# Minibinder variants against uroporphyrin-III C-methyltransferase

The target was uroporphyrin-III C-methyltransferase from Bacillales.

Target sequence: MAVEREIPHFQIKRIYEPYAASDGTRILVDRLWPRGVLKAEARIDRWMKDIAPSPELRKWFGHQPERFAEFARMYEQELTTDATKQALVTELLSLSGTVTLLYAAKDERHNHAVVLLELLRKTAKEGFG

Starting binder sequence: NNSKEKFYYKAIKLIIEIIIDIILIIIFKATGSGSKREIQLLEDNLESAINELIEAIEDYLSQ

Folding the sequences together gives this model.
């Protein structure tokens, strides 16, 4: 018996953008709870704070856009080698339908959610191809 | 230098926010003003601001 799975449709969204039913499964991927967001009304299905970059990597990156390329490589390394992060990536890949990764960072182009999204899309294609 | 100044501005902003949130929570509870939702949001924000301040201090001390 072959176990085949539909590839989840991953997307990213700032947590401050309005809820939409089309978001599907909503997963917060930040280590810290975002300010201005009431927990009771956030409508997240899962707070995966352990999938966020390690404290050491986050400190080194310091939200410096010029470091983003190397940050992306290093974070991808954490996602593929750290046992806890690997388990969470596997959990994400096991989901069905649309999965929206939520983040709070103001820089929509140079953040960890972008890196995680790219890894998930690449891994989903390789794991199912 | 530039990174020290960025830390000080961030830390001061967070400390002021924490103090304001504490004062508002105390006032709302003491006077019976403010909705349950408003008080809960202040409590969630206070927790988040404290954790962000701790993170900022750890980052600064590790440089």
């Amino acid at each position: 018996m072959a176990v085949e799975r539909e590839i989840p449709h991953f997307q990213i969204k700032r947590i401050y953008e309005p809820y939409a039913a089309s978001d599907g499964t909503r997963i917060l991927v930040d280590r810290l709870w975002p300010r201005g967001v009431l927990k009771a009304e956030a409508r997240i299905d899962r707070w995966m704070k352990d999938i966020a970059p390690s404290p050491e990597l986050r400190k080194w990156f310091g939200h410096q856009p010029e470091r983003f390329a190397e940050f992306a490589r290093m974070y991808e390394q954490e996602l593929t080698t750290d046992a806890t992060k690997q388990a969470l990536v596997t959990e994400l890949l096991s989901l069905s339908g649309t999965v929206t990764l939520l983040y709070a960072a103001k820089d929509e182009r140079h953040n960890h959610a972008v890196v995680l999204l790219e890894l998930l899309r690449k891994t989903a294609k390789e794991g199912f191809g | 230098n530039n990174s020290k100044e960025k830390f000080y501005y961030k830390a001061i902003k967070l400390i002021i926010e924490i103090i304001i949130d504490i004062i508002l929570i105390i006032i709302f509870k003491a006077t019976g003003s403010g909705s349950k939702r408003e008080i809960q949001l202040l409590e969630d924000n206070l927790e988040s601001a404290i954790n962000e301040l701790i993170e900022a201090i750890e980052d600064y001390l590790s440089q």

All structures and outcomes described here were predicted by computation, and none was measured.

## 1. Binder positions 17 and 44

The starting binder served as the first template, the best design so far against which a variant was ranked. With lysine in place of Glu17 and proline in place of Asp44, predicted binding was far weaker.

Glu17, on the binder's first helix, had formed a salt bridge with target Arg35. Asp44, on the second, had rested against target Lys39 and hydrogen-bonded to its backbone. The variant could not be placed reliably on the target. Lysine may have repelled Arg35, and proline may have distorted the helix, but their effects were not separated.

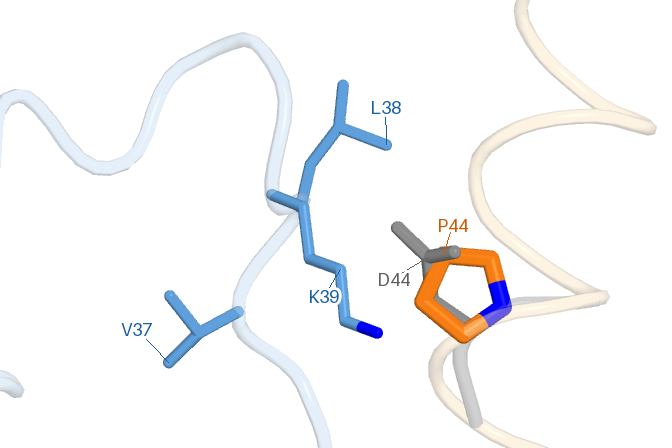
Proline (orange) in place of Asp44 (gray), overlaid on the template's pose, with target Val37, Leu38 and Lys39 in blue. Dashes in these pictures mark polar contacts in a single prediction; the discussion ignores those that don't recur across predictions.

## 2. Binder positions 40 and 59

Alanine in place of Gln40, together with phenylalanine in place of Asp59, was predicted to be advantageous. This variant became the template.

On the second helix, Gln40 had leaned on target Leu38, which alanine only grazed. Phe59 gave up the aspartate's salt bridge with target Arg58, kept contact with target Lys59 and reached target Glu56. Binder Ser48 gained packing against target Trp33, while binder Glu55 shifted its packing from target Leu32 and Arg58 to Pro55. The ring's broad surface may have repaid the lost charge pair, although neither mutation was tested alone.

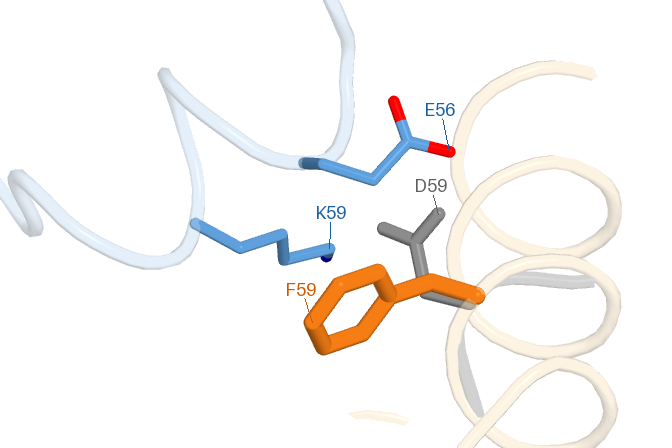
Phenylalanine in place of Asp59 beside target Glu56 and Lys59, with the earlier binder overlaid on the new pose.

## 3. Binder position 47

Aspartate in place of Glu47 lowered predicted affinity. Both side chains reached from the second helix to form a salt bridge with target Lys39, so the contacts did not explain the difference. Aspartate, one methylene group shorter, may have met the lysine at a less favorable angle.

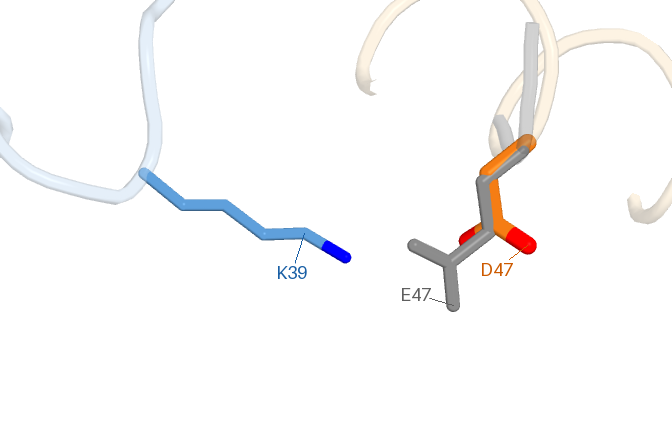
Aspartate in place of Glu47, with target Lys39.

## 4. Binder positions 52 and 55

A variant with leucine in place of Glu52 and lysine in place of Glu55 was predicted to bind far worse.

On the template's second helix, Glu52 touched target Leu32 and paired with Arg35, while Glu55 touched target Pro55 and paired with Arg31 and Arg58. No dependable bound arrangement emerged for the variant. Removing two acids and adding a positive charge probably suited this arginine-rich surface poorly.

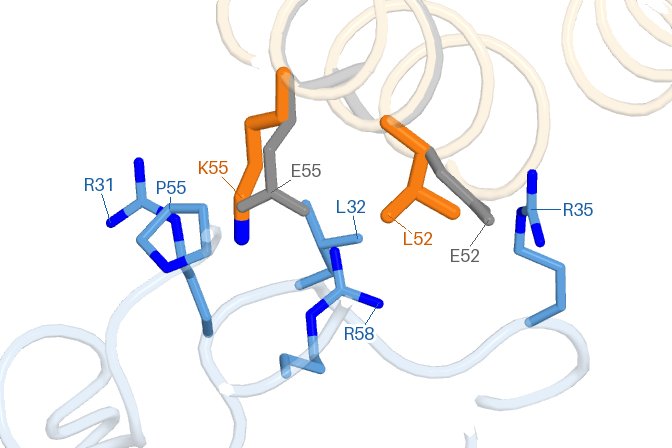
Leucine in place of Glu52 and lysine in place of Glu55, overlaid on the template's pose, with target Arg31, Leu32, Arg35, Pro55 and Arg58.

## 5. Binder position 17

Asparagine in place of Glu17 was predicted to be severely damaging. The salt bridge with target Arg35 disappeared, and Asn17 made no lasting contact with the target. Binder Ser48 also lost its packing against target Trp33. This single mutation suggested that the first helix needed glutamate's charge, its reach or both.

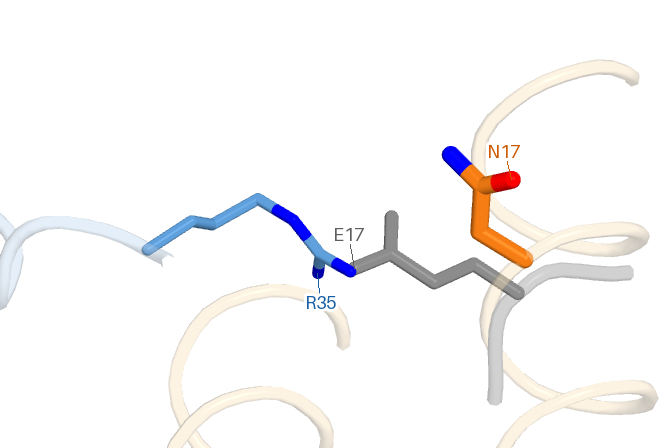
Asparagine in place of Glu17, with target Arg35.

## 6. Binder position 55

With aspartate in place of Glu55, the predicted effect was negative. Asp55 preserved the salt bridges with target Arg31 and Arg58 but no longer lay against target Pro55. Charge alone therefore seemed insufficient, and glutamate's extra methylene group probably supplied useful contact with the proline ring.

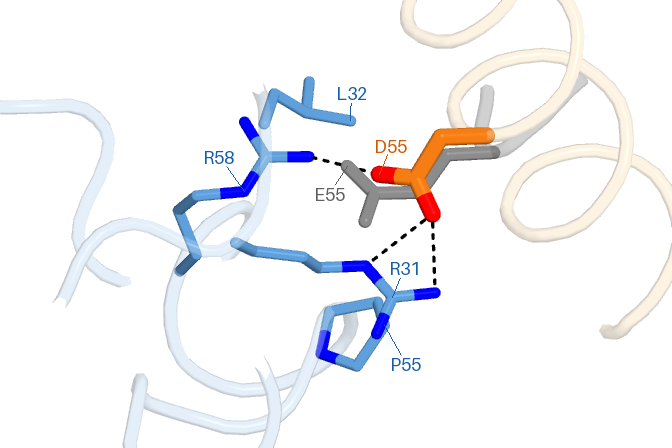
Aspartate in place of Glu55, with target Arg31, Leu32, Pro55 and Arg58.

## 7. Binder positions 21 and 44

Leucine in place of Asp21 and tyrosine in place of Asp44 gave much lower predicted affinity.

Asp21, on the first helix, had made no persistent target contact, whereas Asp44 had bonded to the backbone of target Lys39. The variant's placement was uncertain. A bulky tyrosine may have fitted badly against that target loop, though a contribution from the leucine could not be excluded.

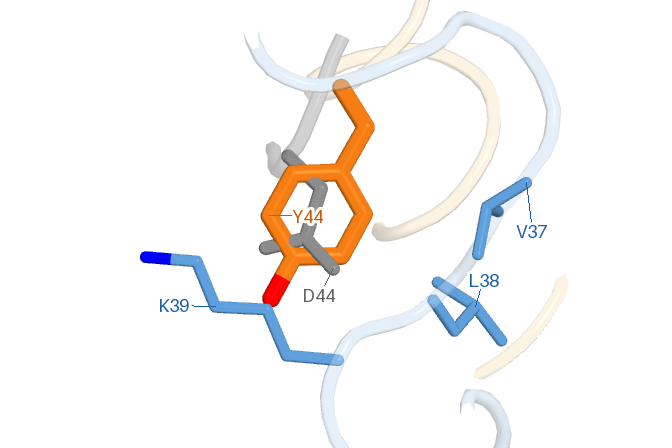
Tyrosine in place of Asp44, with target Val37, Leu38 and Lys39.

## 8. Binder positions 44 and 45

Asparagine in place of Asp44 was combined with aspartate in place of Asn45, and predicted binding was much weaker.

The hydrogen bond from position 44 moved from the backbone of target Lys39 to that of Val37, and packing against Lys39 was lost. Asp45, like Asn45, touched target Arg35 and bonded to the Gly36 backbone. Binder Ser48 stopped packing against target Trp33. Since net charge was unchanged, the exact placement of acid and amide appeared to matter.

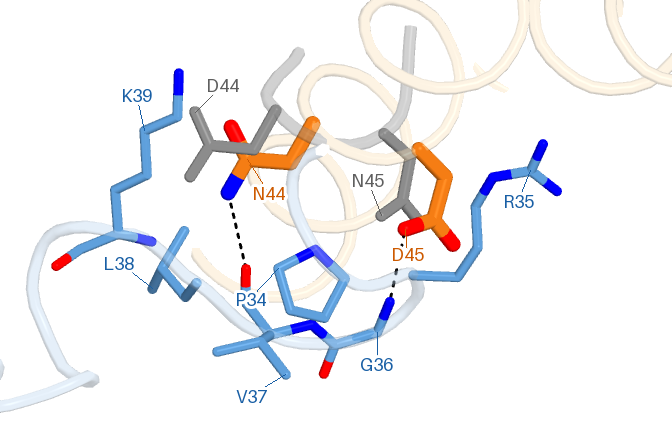
Asparagine in place of Asp44 and aspartate in place of Asn45, along the target loop from Pro34 to Lys39.

## 9. Binder positions 37 and 40

For tyrosine in place of Arg37 and methionine in place of Ala40, the predicted effect was strongly negative.

Arg37, early in the second helix, had lain against target Leu38 and Glu41 and formed a salt bridge with the latter. Ala40 had scarcely reached Leu38. The variant had no reliable modelled complex, so a lost charge pair and crowding near Leu38 remained only possible explanations.

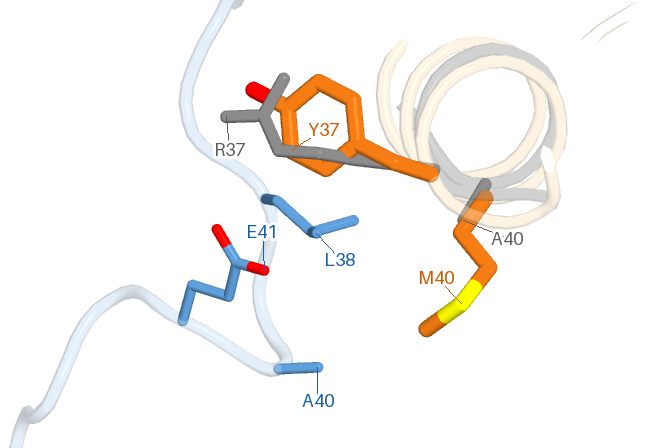
Tyrosine in place of Arg37 and methionine in place of binder Ala40, with the target's Leu38, Ala40 and Glu41.

## 10. Binder position 51

With aspartate in place of Asn51, the binder was predicted to bind far better, and it became the new template.

Both residues, on the second helix, only brushed target Leu32, so direct contacts did not account for the large gain. One possibility was longer-range attraction between the added negative charge and the target's arginines and lysines.

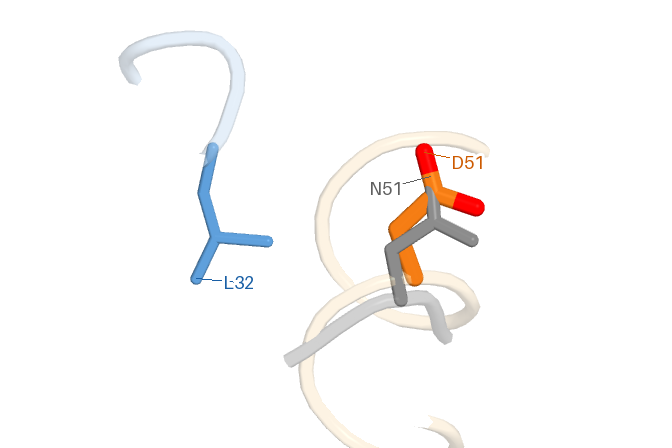
Aspartate in place of Asn51, with target Leu32.

## 11. Binder positions 12 and 56

Threonine in place of Ile12 and glutamate in place of Ala56 raised predicted affinity. Both mutations were carried into the template.

Position 12, on the first helix, had no stable target contact before or after. Ala56, on the second, had also lacked one, but the new glutamate lay against target Lys59 and formed a salt bridge with it. A close approach between binder Lys10 and that same lysine disappeared. Better charge pairing plausibly explained the gain, although the glutamate's share was not isolated.

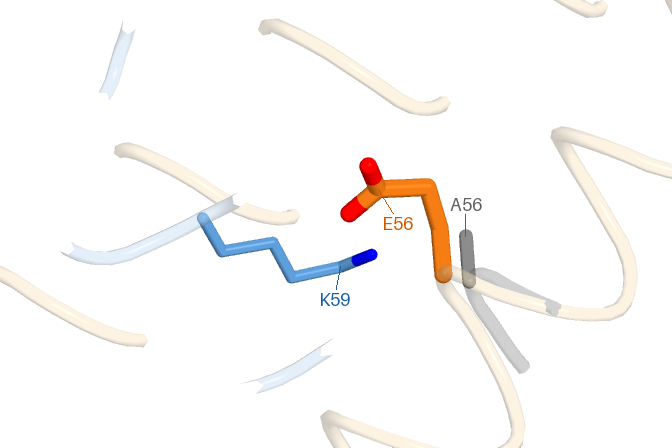
Glutamate in place of Ala56, with target Lys59.

## 12. Binder positions 44 and 55

Histidine in place of Asp44, paired with valine in place of Glu55, was predicted to be highly damaging.

His44 bonded to the backbones of target Val37 and Lys39 and touched Leu38 and Lys39. Val55 stayed against target Pro55 but lost the salt bridges that Glu55 made with target Arg58 and Lys59 in this template. Packing between binder Ser48 and target Trp33 also vanished. The histidine's added contacts apparently could not offset the removal of two acids.

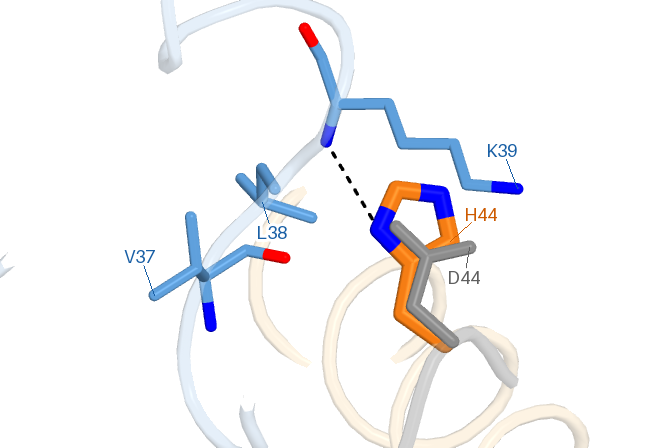
Histidine in place of Asp44, with target Val37, Leu38 and Lys39.

## 13. Binder positions 37 and 41

With asparagine in place of Arg37 and serine in place of Leu41, predicted affinity was far lower.

Binder Leu41 had covered target Gly36, Val37 and Leu38, while Arg37 had paired with target Glu41. The variant yielded no trustworthy bound structure. A small polar serine would be expected to cover the loop poorly, and asparagine could not supply a salt bridge, so either mutation may have contributed.

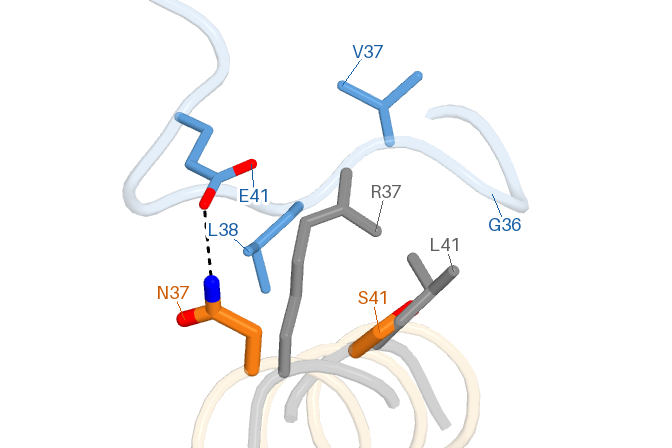
Serine in place of Leu41 and asparagine in place of Arg37, with target Gly36, Val37, Leu38 and Glu41.

## 14. Binder position 56

Aspartate in place of binder Glu56 was predicted to be tolerated, ranking about level with the template, which kept its glutamate. The shorter acid retained the salt bridge with target Lys59 but lost the accompanying packing. Charge thus seemed more relevant here than length.

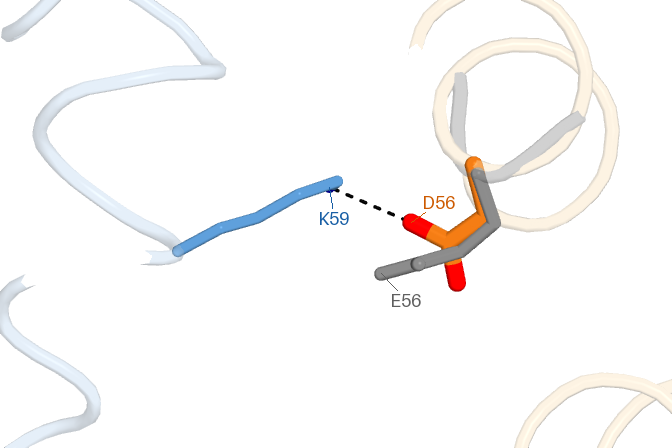
Aspartate in place of binder Glu56, with target Lys59.

## 15. Binder positions 44 and 55

Arginine in place of Asp44 and isoleucine in place of Glu55 made predicted binding far weaker.

Arg44 touched target Trp33, but it lost the backbone bond to target Lys39 and brought a positive charge close to that lysine. Ile55 met target Leu32 instead of Pro55 and formed no salt bridges. Binder Glu47 lost its pairing with Lys39, and binder Leu41 and Ser48 lost packing against target Val37 and Trp33, respectively. Charge mismatch may have unsettled much of the helix's fit.

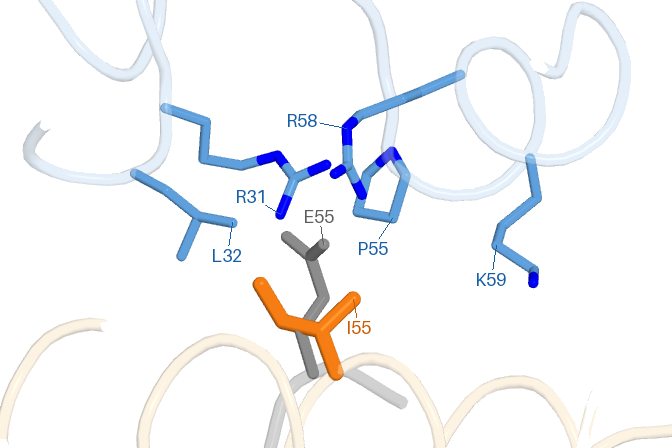
Isoleucine in place of Glu55, with target Arg31, Leu32, Pro55, Arg58 and Lys59.

## 16. Binder position 48

Alanine in place of Ser48 left predicted affinity about the same and was not carried forward. Alanine kept the packing against target Trp33 and Arg35 while giving up hydrogen bonds to Arg35 and the Trp33 backbone. The close fit of a small residue appeared to matter more than the hydroxyl group.

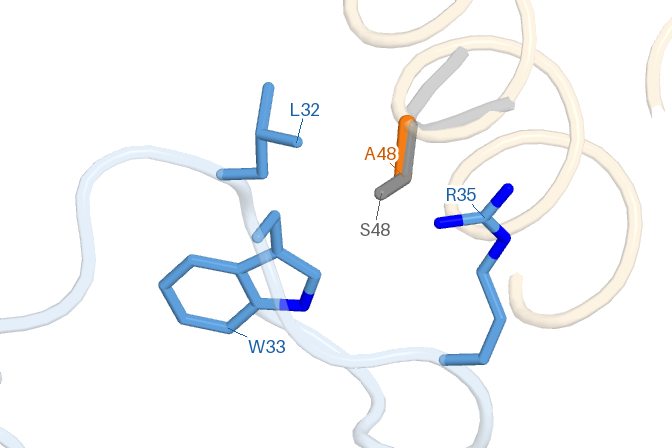
Alanine in place of Ser48, with target Leu32, Trp33 and Arg35.

## 17. Binder position 58

For lysine in place of Glu58, the predicted effect was roughly neutral, and the template was retained. Neither residue at this second-helix position engaged the target consistently, which probably explained why even a charge reversal mattered so little.

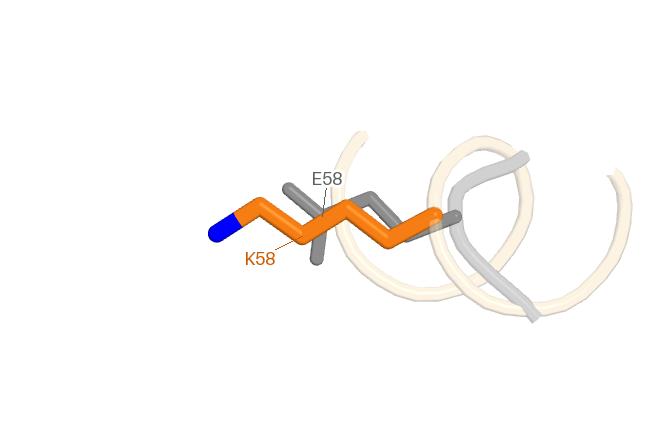
Lysine in place of Glu58, with no target residue near enough to show.

## 18. Binder position 9

Lysine in place of Tyr9 left predicted binding essentially unchanged, so the template kept its tyrosine. This first-helix position made no sustained target contact with either side chain, and presumably contributed little to recognition.

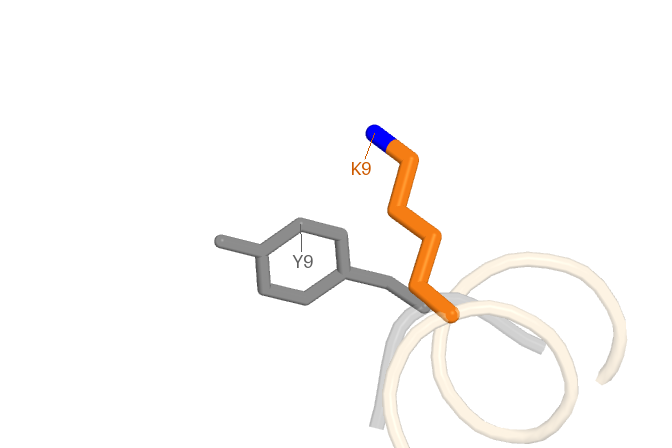
Lysine in place of Tyr9, with no target residue within drawing range.

## 19. Binder positions 17 and 37

A variant carrying aspartate in place of Glu17 and asparagine in place of Arg37 was predicted to bind much worse.

Asp17 lost the salt bridge with target Arg35. Binder Asp21 paired with that arginine instead, and binder Asn45 gained a backbone hydrogen bond with it, but binder Ser48 and Glu52 lost their links to it. Asn37 still touched target Leu38, yet held target Glu41 by only a hydrogen bond. Shorter side chains seemed poor substitutes, though the cost could not be divided between the mutations.

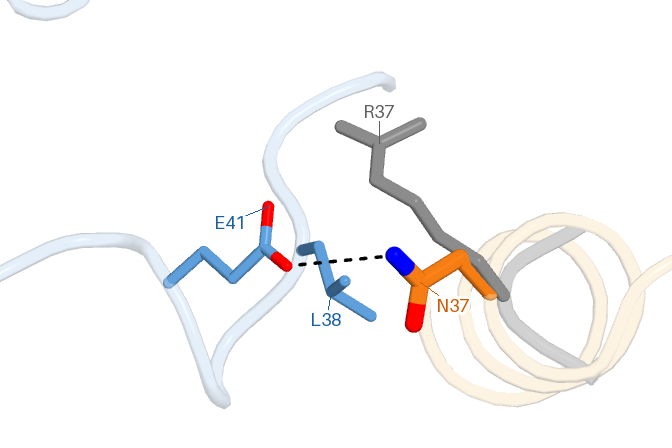
Asparagine in place of Arg37, with target Leu38 and Glu41.

## The final design and the target's preferences

Variant 11 ranked highest overall and was predicted to bind far better than the start, from which it differed by Thr12, Ala40, Asp51, Glu56 and Phe59. Its interface was modelled with confidence.

Final binder sequence: NNSKEKFYYKATKLIIEIIIDIILIIIFKATGSGSKREIALLEDNLESAIDELIEEIEFYLSQ

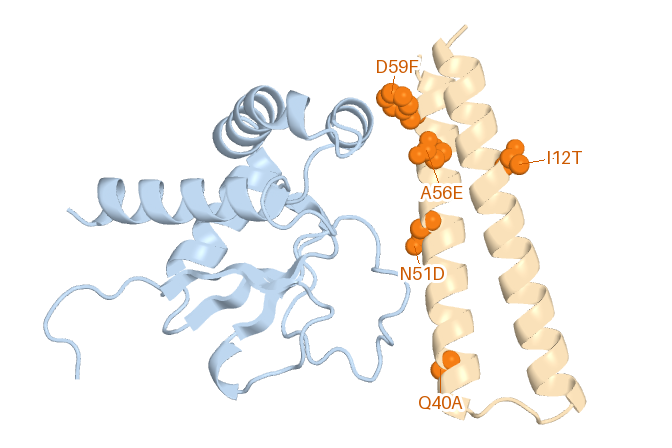
The final complex, with the target in pale blue, the binder in pale orange and the side chains that differed from the start as orange spheres.

The predictions favored an acidic binder face against this positively charged site. Binder Glu17 and Glu52 shared target Arg35, Glu47 paired with target Lys39, and Glu55 engaged target Pro55, Arg58 and Lys59. Glutamate was preferred to aspartate at binder positions 47 and 55, whereas either served at 56. Aspartate was strongly favored over asparagine at 51, despite minimal contact.

Along the target loop, the favored binder kept Asp44 and Asn45 for backbone hydrogen bonds, Leu41 for nonpolar cover, a small residue at 48, and Arg37 opposite target Glu41. Binder Phe59 added an aromatic surface against the target helix. Apart from position 48, these choices were tested only through paired mutations.

The predictions argued against asparagine at binder position 17, shorter acids at 47 and 55, and combinations that removed the acids at 44, 52 or 55 or replaced Arg37. Binder positions 9 and 58, outside the contact surface, accepted lysine with little predicted effect.